Editing a minibinder against a DUF4124 protein

The target is a DUF4124 domain-containing protein from Guyparkeria halophila, or possibly one domain of it: MLRSLFTIALLTAAGAAQAAAYKCTGPDGAVTFSDMPCPDTPSEQVQLHDEGHEAPLSAGDPLEAQRRMAEEYDRQREAEIQSNMDRRRQAVLDKKARDEWEAKVRDAKMDDRVIEGMTKSDVRDAWGDPDETDINSGSETWRYWRRNGYDSLLNSVTFRDGRVSYWSQDWQP

The starting design is a 71-residue minibinder: MSRPRLKRLENAGDGNVILFSFDDGTRLEVEGSSENLKKVRAIFKAHPDATLEELRLLIAKVPGVTEEISR

The site combines a target strand from S165 to W171, D151 on another strand, a loop from R113 to E116, and the helical residues K104, D107 and D111. The binder pairs its first strand with the target's S165 to W171 strand and sets its first helix beside R113.

Structures and outcomes here are all computed, so each effect on binding is a judgment drawn from a modelled interface, with nothing measured. Each step edits the template, meaning the best design so far.

What do K38V and K45Q, both in the binder's first helix, do?

Prediction: They are expected to help binding. K38 forms a salt bridge with the target's D107 but also lies against its positive R113, which V38 only grazes. Position 45 just brushes the target's D111 before and after, while the binder's R41 gains a hydrogen bond to the V114 backbone. Less charge repulsion may outweigh the lost bridge, though neither edit is tested alone. Both enter the template.

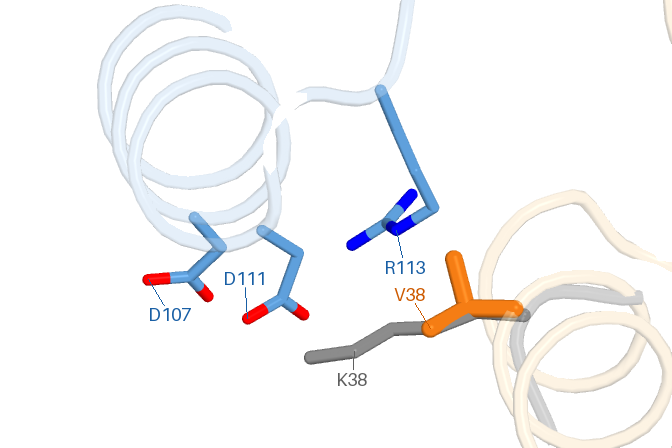
K38V near the target's D107, D111 and R113, with the old side chain gray, the new one orange and target residues blue. Dashes in these pictures mark polar contacts in a single prediction; the text follows the consensus of the predictions, so the two can differ.

How does the template respond to L6F, E10D and S34A?

Prediction: The calculation strongly disfavors them and finds no reliable pose. In the template, loop residue L6 rests on the target's W171, strand residue E10 hydrogen-bonds to Y166 and lies against S168, and helix residue S34 hydrogen-bonds to K104. A shorter aspartate may not reach Y166, and alanine has no hydroxyl, but the cause cannot be singled out.

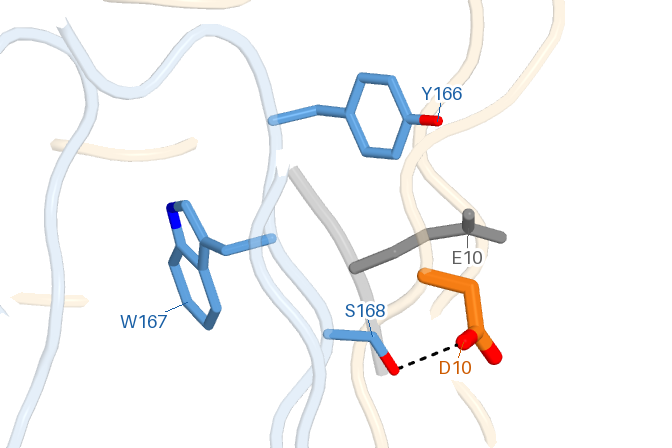
E10D with the target's Y166, W167 and S168.

What about R41Q, in the first helix?

Prediction: This edit is predicted to improve binding. R41 places a positive charge beside the target's R113. Glutamine hydrogen-bonds to R113 instead, while still packing against R113 and W167 and bonding to the V114 backbone. The binder's Q45 also gains a bond to the D111 backbone. Turning a repulsion into a hydrogen bond is the likely benefit, and Q41 is carried forward.

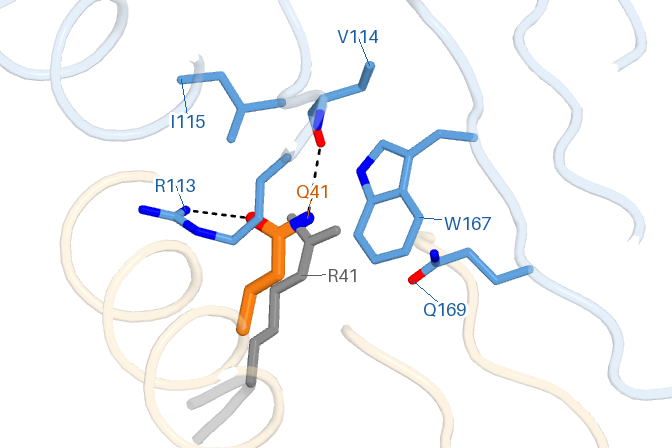
R41Q among the target's R113, V114, I115, W167 and Q169.

What follows from L6F, E10K and E35D?

Prediction: The combination is expected to hurt badly. F6 still touches the target's W171, but the binder's L9 no longer does. K10 lies against Y166 and S168 without the glutamate's hydrogen bond. In the helix, D35 gains a salt bridge with the target's K104, apparently too little to offset the losses along the strand.

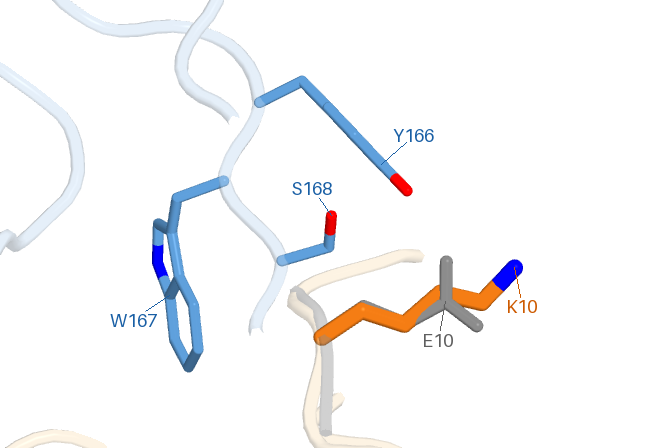
E10K beside the target's Y166, W167 and S168.

How do R5S, N11S and Q41A fare?

Prediction: They are predicted to impair binding greatly. In the binder's opening loop, S5 gives up the salt bridge with the target's D151. On the strand, S11 keeps its bonds to W167 but loses asparagine's hold on the S165 backbone and Y166. A41 makes none of glutamine's contacts with R113, V114 and W167. All the side chains get shorter, and any could contribute.

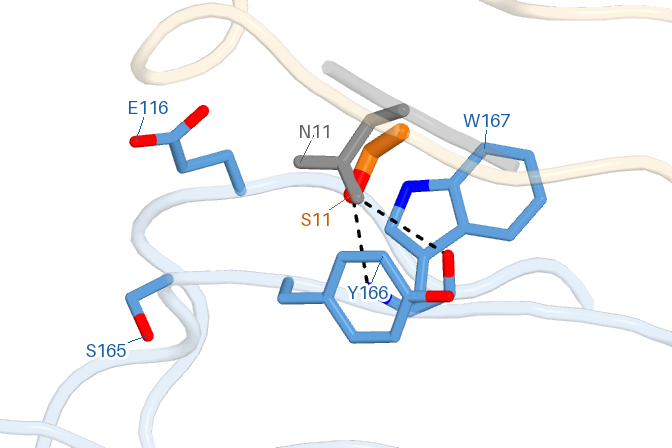
N11S with the target's E116, S165, Y166 and W167.

What is the effect of E10Q, N11H and F44S?

Prediction: The calculation disfavors this set. Q10 keeps its packing but drops the hydrogen bond to the target's Y166. H11 stays paired with W167 through its backbone, yet loses the side-chain bonds to the S165 and W167 backbone. In the helix, the small S44 leaves W171, which phenylalanine covers. A new backbone bond from the binder's G13 to S165 does not seem to compensate.

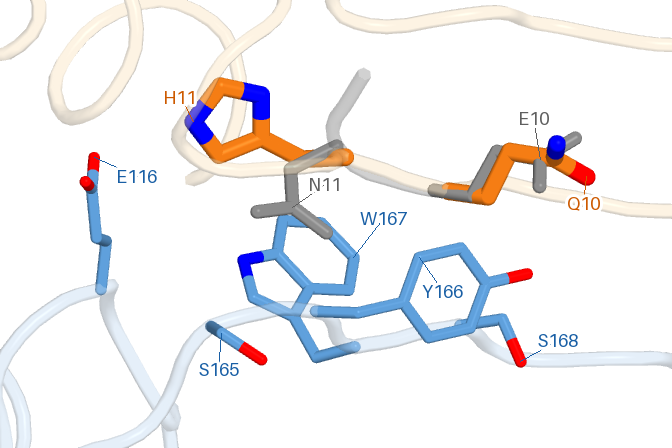
N11H and E10Q with the target's E116 and S165 through S168.

What does V17A, on the binder's second strand, do?

Prediction: It is expected to hurt binding. Neither side chain touches the target consistently, so the contacts offer no explanation. Valine generally suits strands better than alanine and may support the binder's fold.

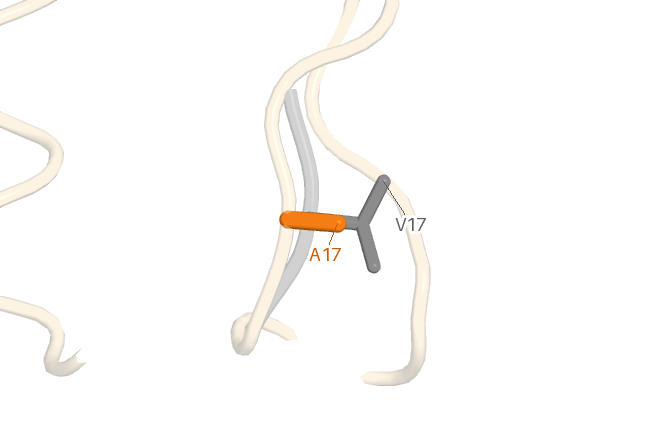
V17A, with no target residue near enough to draw.

And K7Y, on the first strand?

Prediction: This edit is strongly disfavored by the calculation. Tyrosine keeps the backbone bond to the target's W171 and adds packing against it, but the binder shifts. Its R5 loses D151, L6 slides from W171 to Q172, and G15 loses its bond to E116. The added aromatic contact seems to come at the cost of the wider arrangement.

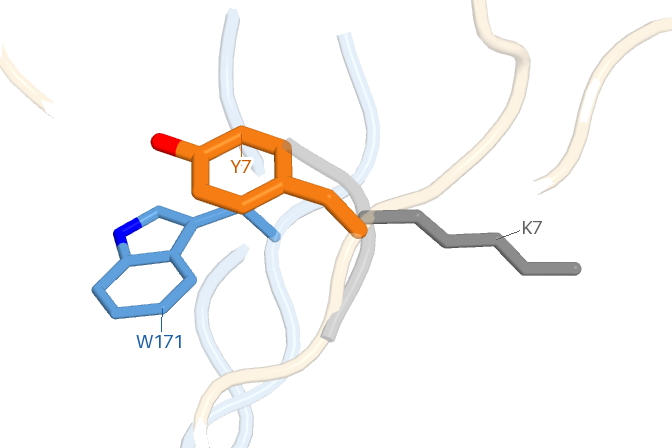
K7Y next to the target's W171.

What happens with R5Q, R8K and Q41R?

Prediction: Binding is predicted to be much impaired. Q5 loses the bridge to the target's D151. On the strand, K8 still touches D170 but lacks arginine's salt bridge to it and hydrogen bond to Y166, although the binder's K7 now bridges to D170. R41 bonds to Q169 but puts positive charge back beside R113, a probable cost given the earlier R41Q result.

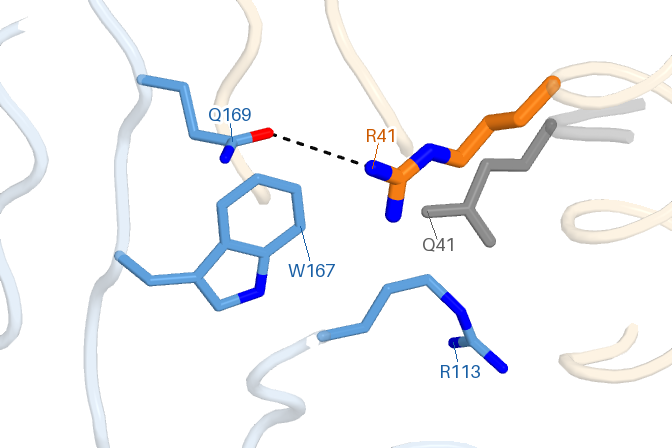
Q41R with the target's R113, W167 and Q169, the old binder laid onto the new pose.

What comes of S2P, E35D and F44H?

Prediction: The calculation favors them. Position 2, in the opening loop, has no lasting target contact either way. E35 merely rests against the target's K104, whereas D35 forms a salt bridge with it, and H44 packs against W171 as phenylalanine does. The bridge is a plausible source of the gain, but it also appears in an earlier disfavored combination and is never tested alone. All three edits join the template.

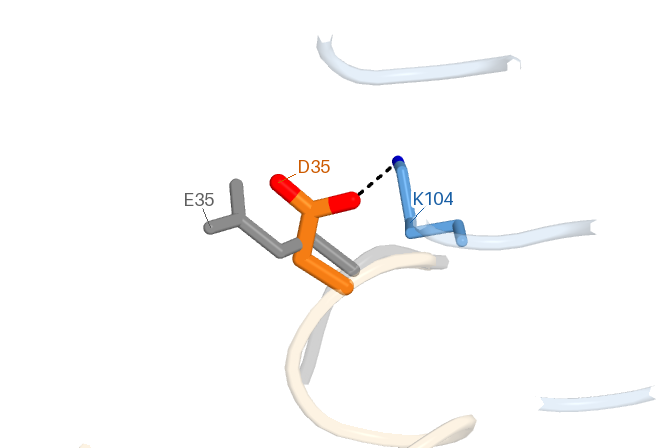
E35D beside the target's K104.

How do K7Q, E10I and D14I affect the design?

Prediction: They are expected to hurt severely, and no dependable pose emerges. In the template, K7 pairs with the target's W171 through its backbone, and loop residue D14 only skims E116. Isoleucine at position 10 cannot supply the side-chain hydrogen bond to Y166, which is one possible cause.

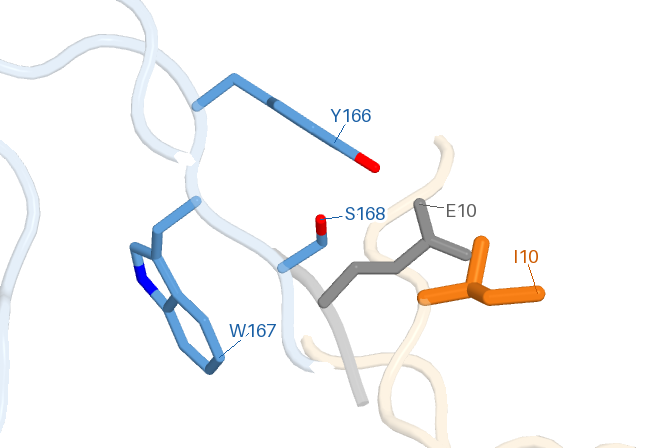
E10I with the target's Y166, W167 and S168, the variant laid onto the earlier design's pose.

What about A12F and G13A, where the first strand runs into a loop?

Prediction: Binding is predicted to stay about the same. Both positions gain contacts: F12 packs against the target's Y166, while A13 touches E116 and S165 and forms a backbone bond with S165. However, the binder's R8 and N11 lose their contacts with Y166, and N11 its bond to S165. This looks like an even trade, and the template stands.

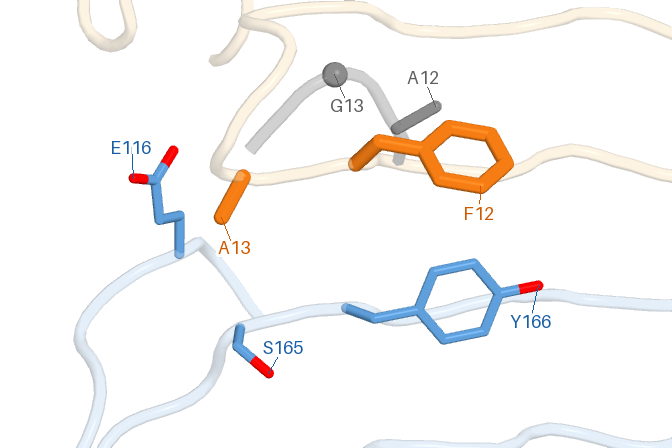
G13A and A12F with the target's E116, S165 and Y166, the old binder laid onto the new pose.

What if G13A is paired with E67M, on the fourth strand?

Prediction: The calculation is essentially indifferent. Neither position holds a target contact before or after, so the contacts A13 makes in the previous step may depend on F12. These edits are not kept.

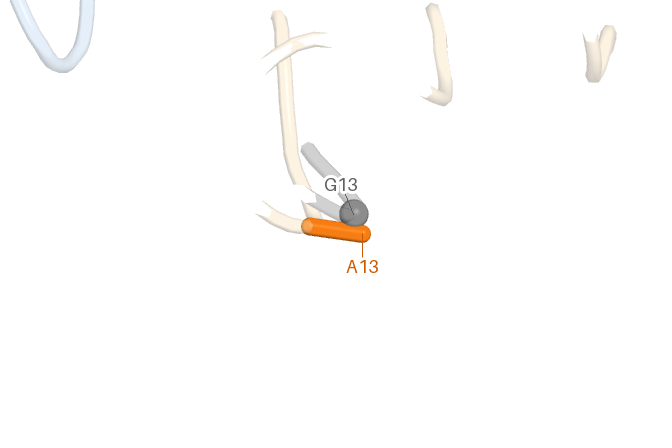
G13A, with no target residue in drawing range.

What do L6A and N11M do?

Prediction: The pair is predicted to impair binding heavily. A6 leaves the target's W171, and methionine cannot make asparagine's side-chain hydrogen bonds. The strand slips: the backbone at position 11 pairs with Q169 instead of W167, and the binder's L9 replaces K7 opposite W171. R5 loses D151 as well. L6 and N11 may together help fix how the strands line up.

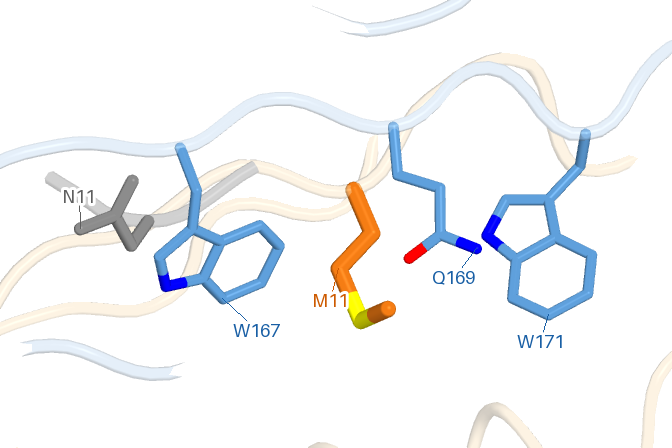
N11M with the target's W167, Q169 and W171, the old binder laid onto the new pose.

How do N11G, D23E and E53D turn out?

Prediction: They are expected to hurt. G11 retains only the backbone pairing with the target's W167, and the binder's D14 comes close to the like-charged E116. Positions 23, in a loop, and 53, in the second helix, stay clear of the target, so removing the asparagine side chain is the likeliest cause.

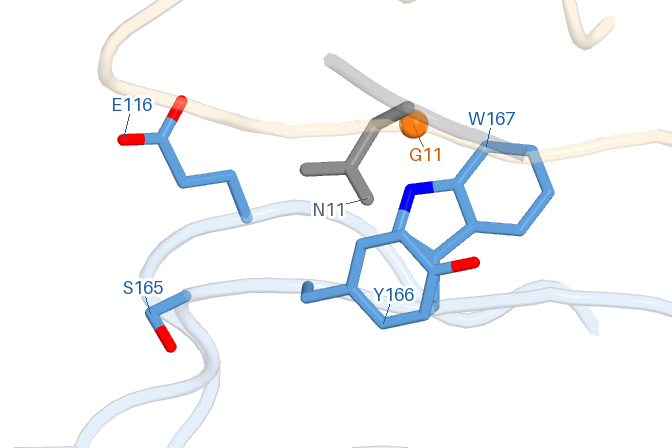
N11G with the target's E116, S165, Y166 and W167.

What is the result of R5S and Q45E?

Prediction: The calculation disfavors them. S5 again loses the bridge to the target's D151. E45 packs against D111 and R113, but glutamate cannot donate the hydrogen bond that glutamine gives the D111 backbone, and it brings an acid beside an acid. Either edit could be responsible.

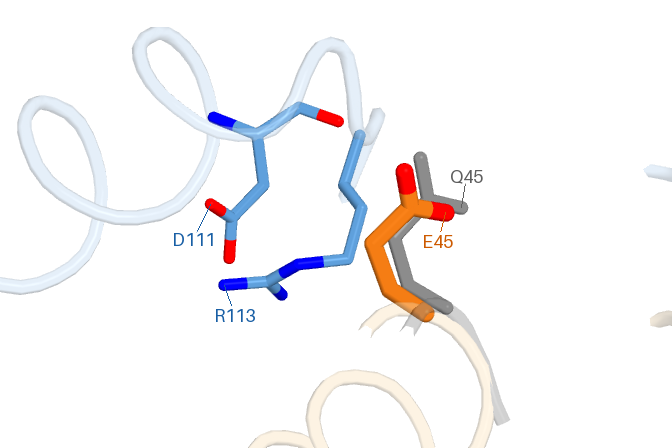
Q45E with the target's D111 and R113.

What happens with L6H, R8P and D35E?

Prediction: They are predicted to impair binding sharply, leaving no trustworthy pose. The edits replace the leucine on the target's W171, the arginine that holds Y166 and D170, and the aspartate bridging to K104. Proline lacks a backbone NH and tends to disrupt strands, making R8P a natural suspect, though an unproven one.

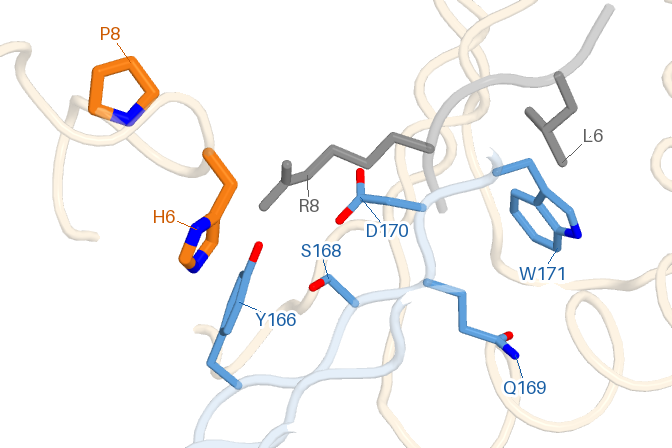
R8P and L6H with the target's Y166 and S168 through W171, the variant laid onto the earlier design's pose.

The best design overall carries S2P, E35D, K38V, R41Q, F44H and K45Q. The calculation favors it far above the start and models its interface with confidence: MPRPRLKRLENAGDGNVILFSFDDGTRLEVEGSSDNLVKVQAIHQAHPDATLEELRLLIAKVPGVTEEISR

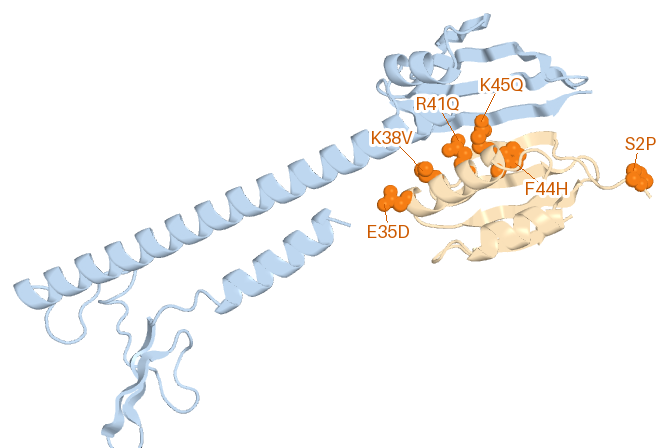
The whole final complex, with the target pale blue, the binder pale orange and side chains that differ from the start as orange spheres.

What does this target want from a binder?

The predictions favor a strand whose backbone at binder positions 7, 9 and 11 pairs with the target's W171, Q169 and W167. They favor arginines at 5 and 8 for the acidic D151 and D170, glutamate at 10 for Y166, and asparagine at 11 for the S165 and W167 backbone. The target's tryptophans are covered by the binder's L6, L9 and I18 and by a ring at 44. Most of these preferences are inferred from contacts and combined edits.

On the helix, the predictions favor uncharged side chains around the target's R113: glutamine at 41, the best-isolated gain, along with glutamine at 45 and valine at 38, which ends up against I115. Aspartate at 35 appears to suit K104. They argue against positive charge beside R113, tyrosine at 7, alanine at 17, and combinations that strip away the first strand's hydrogen bonds or shift its pairing.